User: A glutamine on one helix of sulfurtransferase complex subunit TusC faces this nanobody. How does the binder meet it and its surroundings?

Target: MKNVLVISSDSPFDGQKIRDALDTTLIYAAIDQNISWLLKDSAVLALKKQQSAAHIGLKDYFKAIKTLEIYDVEQVYVCADAMQKYQLTEEQLIITALTLTKQQQQSLIQQQDFVVTL

Starting binder: EVQLVESGGGVVQPGGSLRLSCAASGFPFSKSRLEWVRQAPGKGPEWVSSIMPSGSTKLYADSVKGRFTISRDNSKNTLYLQMNSLRPEDTALYYCARGHSFLLGGGSYLGHYSSQGTLVTVSS

Computed backbone of the complex, before any changes:
């Protein structure tokens, strides 16, 4: 079992990078790796309730993101600076995610066997 | 009402150990991220460690990594901090807190449900 972290930091508006990150996260969850997903910068907007539906336009993306809950992926994190910048609270997200400061993100990254930036 | 009560502080020589406890009530403890924060005299609050709701992820500040261990017992609504190899710079007032409340800008480390903290003094 490996510790794997997927990091997303790009705008979700093109749909491709955030979908690739989600699919990668789900693949590692399905093969029982210790997977975490960290969303930084404008990537946090992919989890915003009303916003995600309007920007991505992909029905399978919404089904896929809800699948995280089915696989009990509990390690979804959002950057504190990004949440403050876009004035988001954890309650405004379409899935459960926990907010990490920069220092906490550094501690998380140091524990990973692999870090995949998409 | 949310209550967090710290205990286990004291005076210890450098190299010694202490185990801090935090008894919690008034919120869904098993679904909450929990943290330890410390404040040395004349300094601002410093994040020490976090533990996620399941206990599967534990995060540490670089200054305490390898010496401190955070843990939780969800059946007892209790958070712990095992502190080993203590140093004079670990001298501080230690608080437990709910993790995500740190981000509300109101200084949850300083003002959220005013726990008294527990004092750790490492005297050489």
């Amino acid at each position: 079992m490996k510790n794997v972290l997927v990091i997303s930091s790009d705008s979700p508006f093109d749909g491709q990078k955030i979908r690739d990150a989600l699919d990668t996260t789900l693949i590692y969850a399905a093969i029982d790796q210790n997977i975490s997903w960290l969303l930084k910068d404008s990537a946090v907007l992919a989890l915003k309730k009303q916003q995600s539906a309007a920007h991505i336009g992909l029905k399978d993306y919404f089904k896929a993101i809800k699948t995280l809950e089915i696989y009990d992926v509990e390690q979804v994190y959002v950057c504190a600076d990004a949440m403050q910048k876009y004035q988001l609270t954890e309650e405004q997200l379409i899935i459960t995610a926990l907010t990490l400061t920069k220092q906490q993100q550094q501690s998380l990254i140091q524990q990973q066997d692999f870090v995949v930036t998409l | 009402e949310v209550q967090l009560v710290e205990s286990g502080g004291g005076v210890v020589q450098p190299g010694g150990s202490l185990r801090l406890s935090c008894a919690a009530s008034g919120f869904p403890f098993s679904k909450s991220r929990l943290e330890w924060v410390r404040q040395a005299p004349g300094k601002g609050p410093e994040w020490v460690s976090s533990i996620m709701p399941s206990g599967s992820t534990k995060l540490y500040a670089d200054s305490v990594k390898g010496r401190f261990t955070i843990s939780r017992d969800n059946s007892k609504n209790t958070l712990y901090l095992q502190m080993n190899s203590l140093r004079p710079e670990d001298t501080a007032l230690y608080y437990c807190a709910r993790g995500h409340s740190f981000l509300l800008g109101g200084g949850s480390y300083l003002g959220h449900y005013s726990s008294q903290g527990t004092l750790v003094t490492v005297s050489s």

Reply: All structures and outcomes here are computed, with no experimental check. Numbering runs sequentially along each chain, not by an antibody scheme.

The glutamine is target Q104, which hydrogen bonds with binder E35 and S50, while binder W47 and L59 lie against its helix. Binder R33 bonds to the backbone of T99 on a target strand, and binder L103 rests on target A80 and T99.

User: What does S56K+S108R do for the binder?

Reply: It ranks better and becomes the running best. Binder S56 only grazes target Q75, and neither new side chain holds a lasting contact. Binder S54 gains a hydrogen bond to E74 in a target loop, so the benefit may be indirect. Neither mutation can be credited alone.

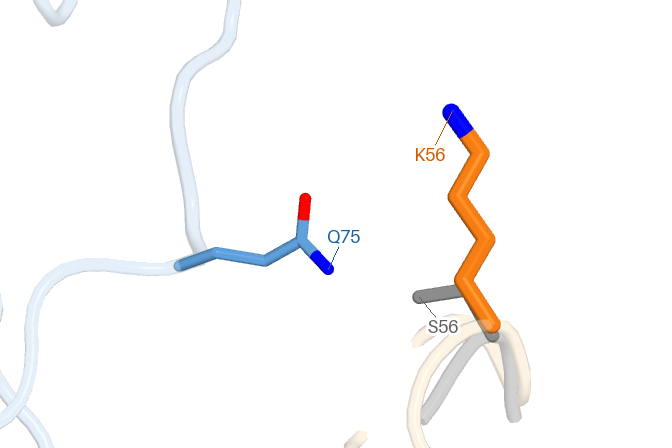
S56K is shown near target Q75, with the old side chain gray, the new one orange and the target blue. Throughout, dashed lines are the polar contacts of just the one model drawn; some don't hold up in repeat predictions, and the text doesn't count them.

User: Building on that, what about E35Y+H100R+R108T?

Reply: Predicted affinity is far lower. The candidate has no reliable placement, so its new contacts are unknown. Binder E35 bonds to target Q104 in the running best, and a bulky tyrosine may not fit there, though the other mutations could contribute.

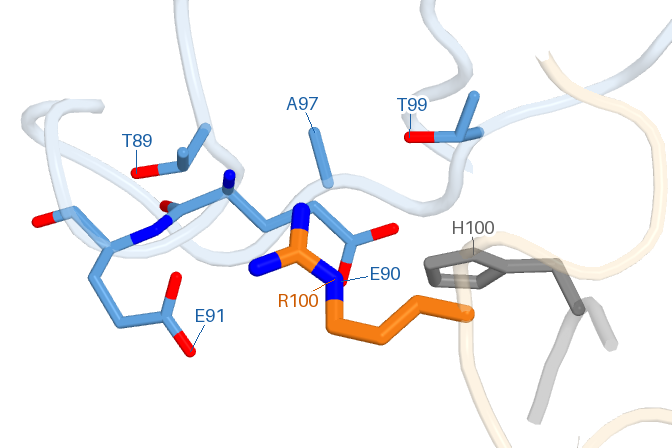
H100R is overlaid on the earlier pose, near target E90 and T99.

User: How does S50G+K58D+L103Y fare?

Reply: It ranks far worse, and its binding mode is uncertain. Glycine removes the hydroxyl that bonds to target Q104, and tyrosine brings a larger, more polar group to where leucine meets target A80, T99 and T101. Binder K58 has a backbone hydrogen bond with target Q111, so its charge reversal is harder to interpret.

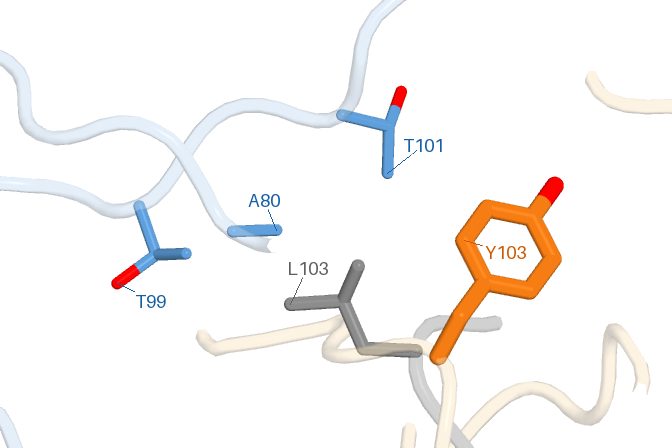
L103Y appears with target A80, T99 and T101.

User: And H100L+Y109L?

Reply: This candidate ranks far worse. Binder position 100 trades a faint touch on target E90 for packing against T99, and binder R33 gains a hydrogen bond to target Q104. Binder position 109 has no stable contact before or after. These contacts do not explain the drop.

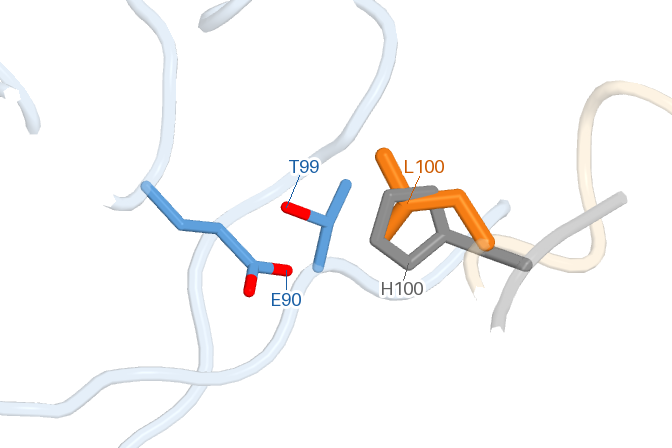
H100L is drawn with target E90 and T99.

User: What happens with P28T+S54K+H100P?

Reply: Predicted affinity is about level, so the running best stays. Binder K54 forms a salt bridge with target D72 and meets E74 through packing and a backbone hydrogen bond. Lysine suits this acidic loop, but the other mutations may offset it, although neither leaves a steady contact.

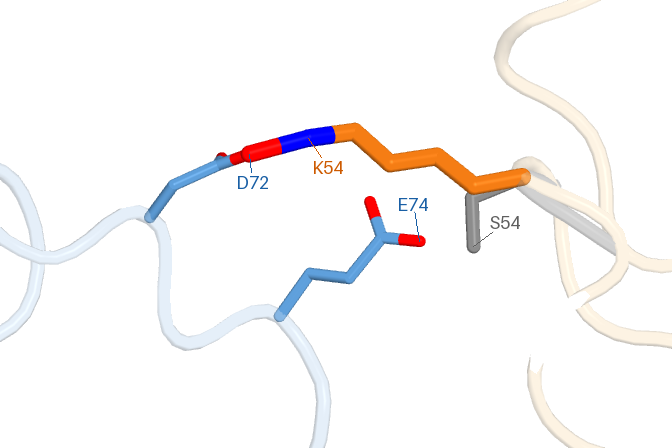
S54K is shown beside target D72 and E74.

User: What about L59I+H100N+Y109H?

Reply: It ranks far worse and cannot be placed with confidence. Binder L59 normally lies across target Q104, S107 and L108. Isoleucine is similarly hydrophobic but branches closer to the backbone, which may spoil that fit. The accompanying mutations leave the cause open.

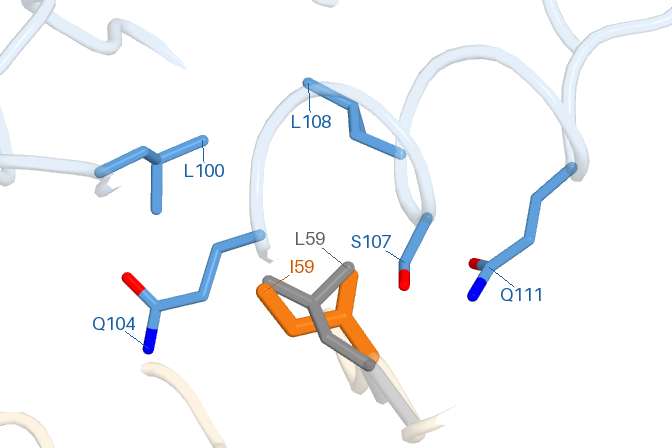
L59I appears with target Q104, S107 and L108.

User: How does T57K+K58Y+L103T compare?

Reply: Predicted affinity is much lower. Binder position 57 exchanges its hydrogen bond to target Y77 for one to N34 and packing on Q75. Binder Y58 keeps the backbone bond with target Q111, but the smaller T103 loses leucine's packing. Binder L59 also leaves target Q104, and binder K65 loses its bond to target Q110. The new contacts apparently cannot repay these losses.

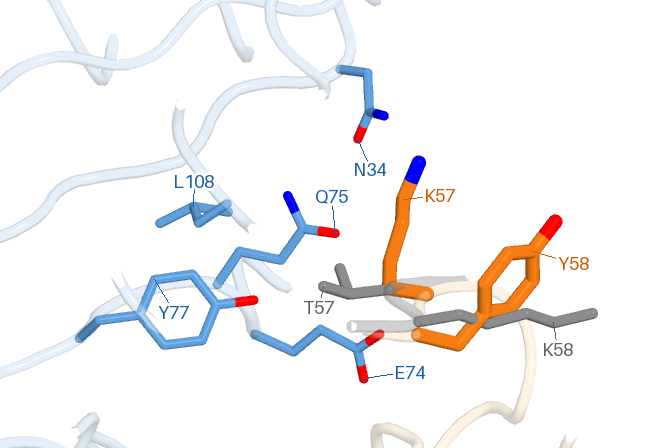
T57K and K58Y are drawn with target N34, Q75 and Y77.

User: And E35T+L103I+R108L?

Reply: The ranking is far worse, with no dependable model of the complex. Threonine is probably too short to reproduce glutamate's bond to target Q104, and isoleucine may sit differently against target A80, T99 and T101. The replaced binder R108 has no regular partner.

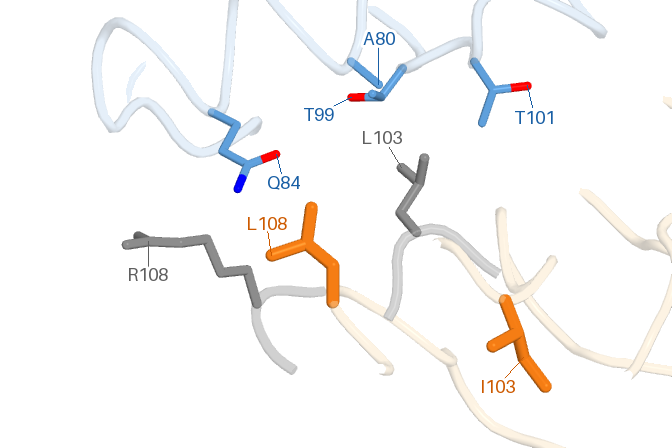
L103I and R108L are overlaid on the earlier pose, with target A80, Q84, T99 and T101.

User: What comes of M52L+L59D+L103W?

Reply: Far lower predicted affinity, and an unresolved pose. All the replaced residues provide hydrophobic packing, including binder M52 against target L98. Aspartate would put a charge beside hydrophobic target L108, and tryptophan may crowd the surface around target A80.

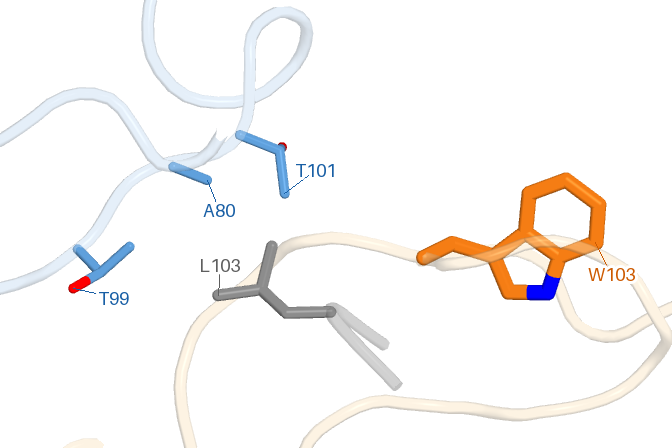
L103W is superimposed on the earlier pose beside target A80, T99 and T101.

User: How about H100Y+L103V+Y109R?

Reply: It ranks far worse. Binder Y100 reaches target T99, but the shorter V103 loses leucine's contacts, and binder M52 comes away from target L98. Binder position 109 still has no lasting partner. Lost packing plausibly outweighs the gain.

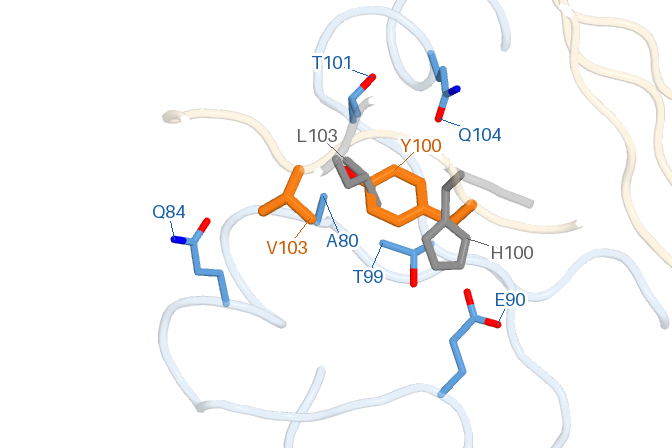
H100Y and L103V appear with target A80, E90, T99 and T101.

User: What does S54K+H100L+L104S do?

Reply: Predicted affinity is higher, making this the running best. Where serine offers a hydrogen bond to target E74, binder K54 packs against D72 and E74, with a salt bridge to the former and a backbone bond with the latter. Binder L100 settles on target T99, binder S104 brushes target A80, D81 and Q84, and binder R33 gains a bond to target Q104.

S54K and H100L each appear in earlier candidates that bring no gain, so the combination seems to matter. That also casts suspicion on Y109L in the H100L+Y109L pair.

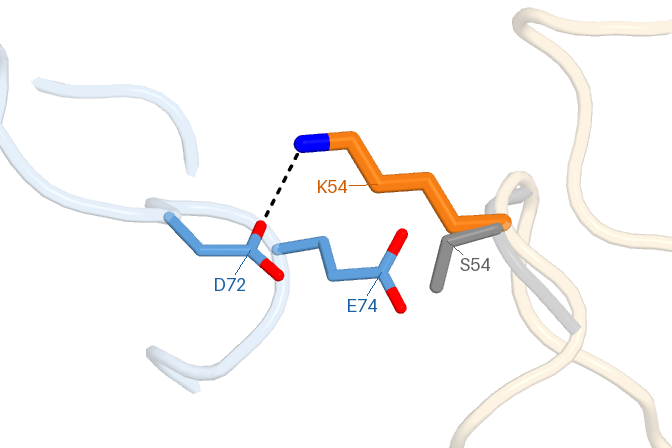
S54K is drawn with target D72 and E74.

User: From there, what about E35Q+S50H?

Reply: It ranks far worse, with no trustworthy placement. Both original side chains hydrogen bond to target Q104. Their replacements can form such bonds too, but glutamine lacks the charge and histidine is much larger than serine, suggesting that polarity alone is insufficient here.

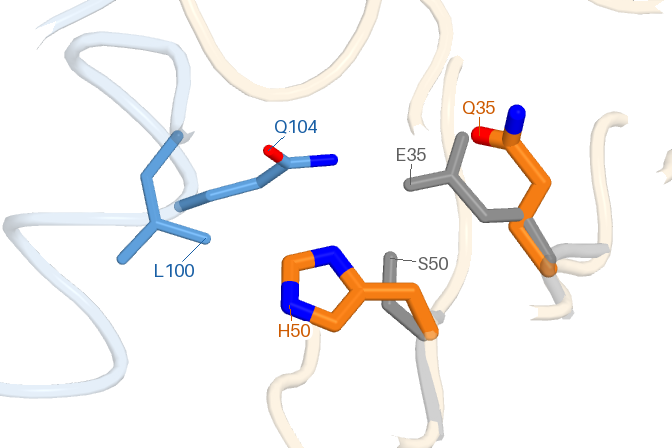
E35Q and S50H are overlaid on the earlier pose near target L100 and Q104.

User: And P53R+K54H+L59I?

Reply: Predicted affinity is far lower, and the arrangement is uncertain. Mostly neutral histidine is unlikely to keep the salt bridge to target D72. Binder P53 only skims the target, but replacing it may loosen its loop. L59I again accompanies a large drop, though it is not isolated.

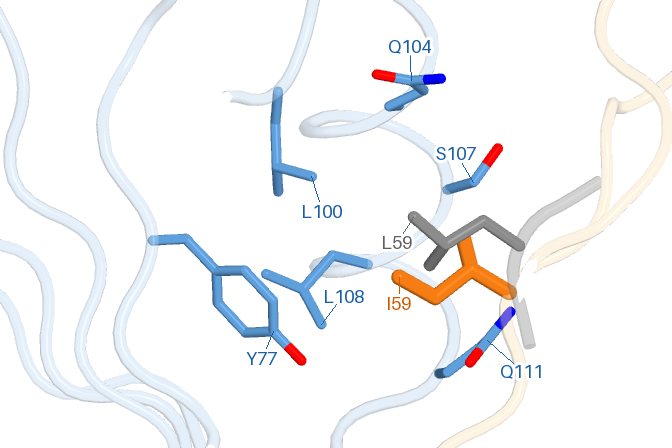
L59I is shown with target L100, Q104, S107 and L108.

User: How does T57V+F102Y+S104P turn out?

Reply: It ranks far worse and finds no convincing pose. Valine resembles threonine in shape but lacks a hydroxyl to offer target Y77. Binder F102 and S104 touch the target only lightly, though proline could reshape their loop.

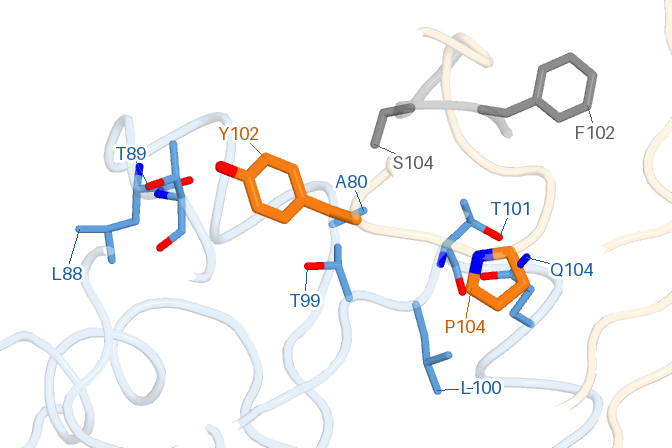
F102Y and S104P are laid over the earlier pose, with target A80, T99 and T101.

User: What about S101V+F102Y?

Reply: Predicted affinity is much lower. Binder position 102 goes from grazing target T101 to lying against A80 and T99, while binder position 101 remains without a stable contact. Binder K54 swaps its backbone bond with target E74 for a salt bridge. Nothing here clearly accounts for such a loss.

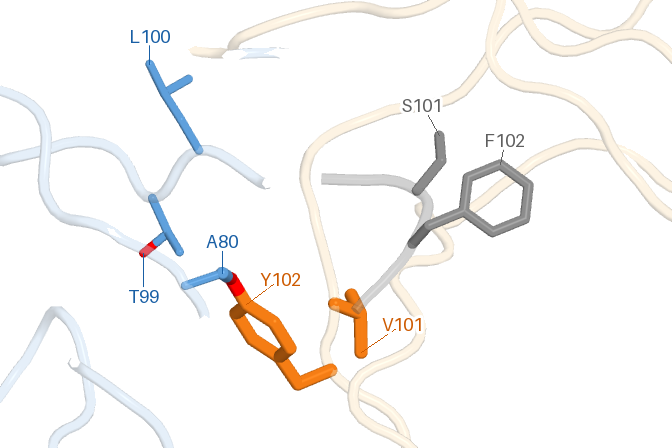
S101V and F102Y appear near target A80, T99 and L100, with the old binder overlaid on the new pose.

User: And L100Q+S104H?

Reply: The ranking is essentially unchanged, so the running best stands. Binder Q100 replaces leucine's packing with hydrogen bonds to target Q104 and the T99 backbone, while binder S50 loses its bond to Q104. Binder H104 only brushes target D81 and Q84. Gains and losses may cancel.

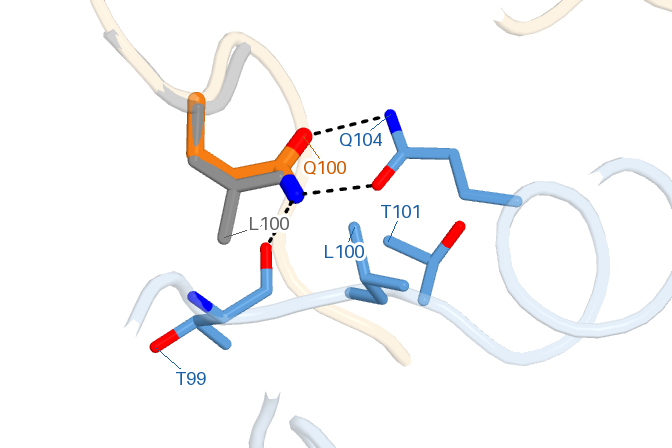
L100Q is drawn with target T99, T101 and Q104.

User: Which design comes out best overall?

Reply: The one carrying S54K+S56K+H100L+L104S+S108R. It ranks far better than the start, and its interface is predicted with confidence.

Final binder: EVQLVESGGGVVQPGGSLRLSCAASGFPFSKSRLEWVRQAPGKGPEWVSSIMPKGKTKLYADSVKGRFTISRDNSKNTLYLQMNSLRPEDTALYYCARGLSFLSGGGRYLGHYSSQGTLVTVSS

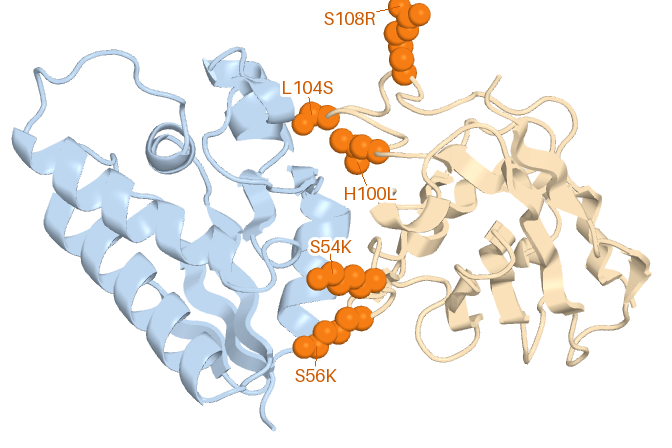
The final complex shows the target in pale blue and the binder in pale orange, with side chains that differ from the start as orange spheres.

User: So what does this target want from a binder?

Reply: The predictions favor closely fitted polar partners for target Q104: binder R33, E35 and a small S50, with R33 also bonding to the target's T99 backbone. Around them, they favor hydrophobic packing, with binder W47 and L59 on the helix and M52 on target Y77 and L98. Binder T57 bonds to target Y77, K65 bonds to target Q110, and binder K58 and Y60 add backbone bonds along the helix.

The best design also presents binder K54 to the acidic target loop at D72 and E74. At binder position 100, leucine or glutamine can engage target T99.

The predictions disfavor combinations that replace binder E35, S50, T57 or L59, or disturb F102, L103 or Y109, even where the substitution looks mild or the residue makes little contact. Because every candidate combines mutations, these preferences for single positions remain inferences.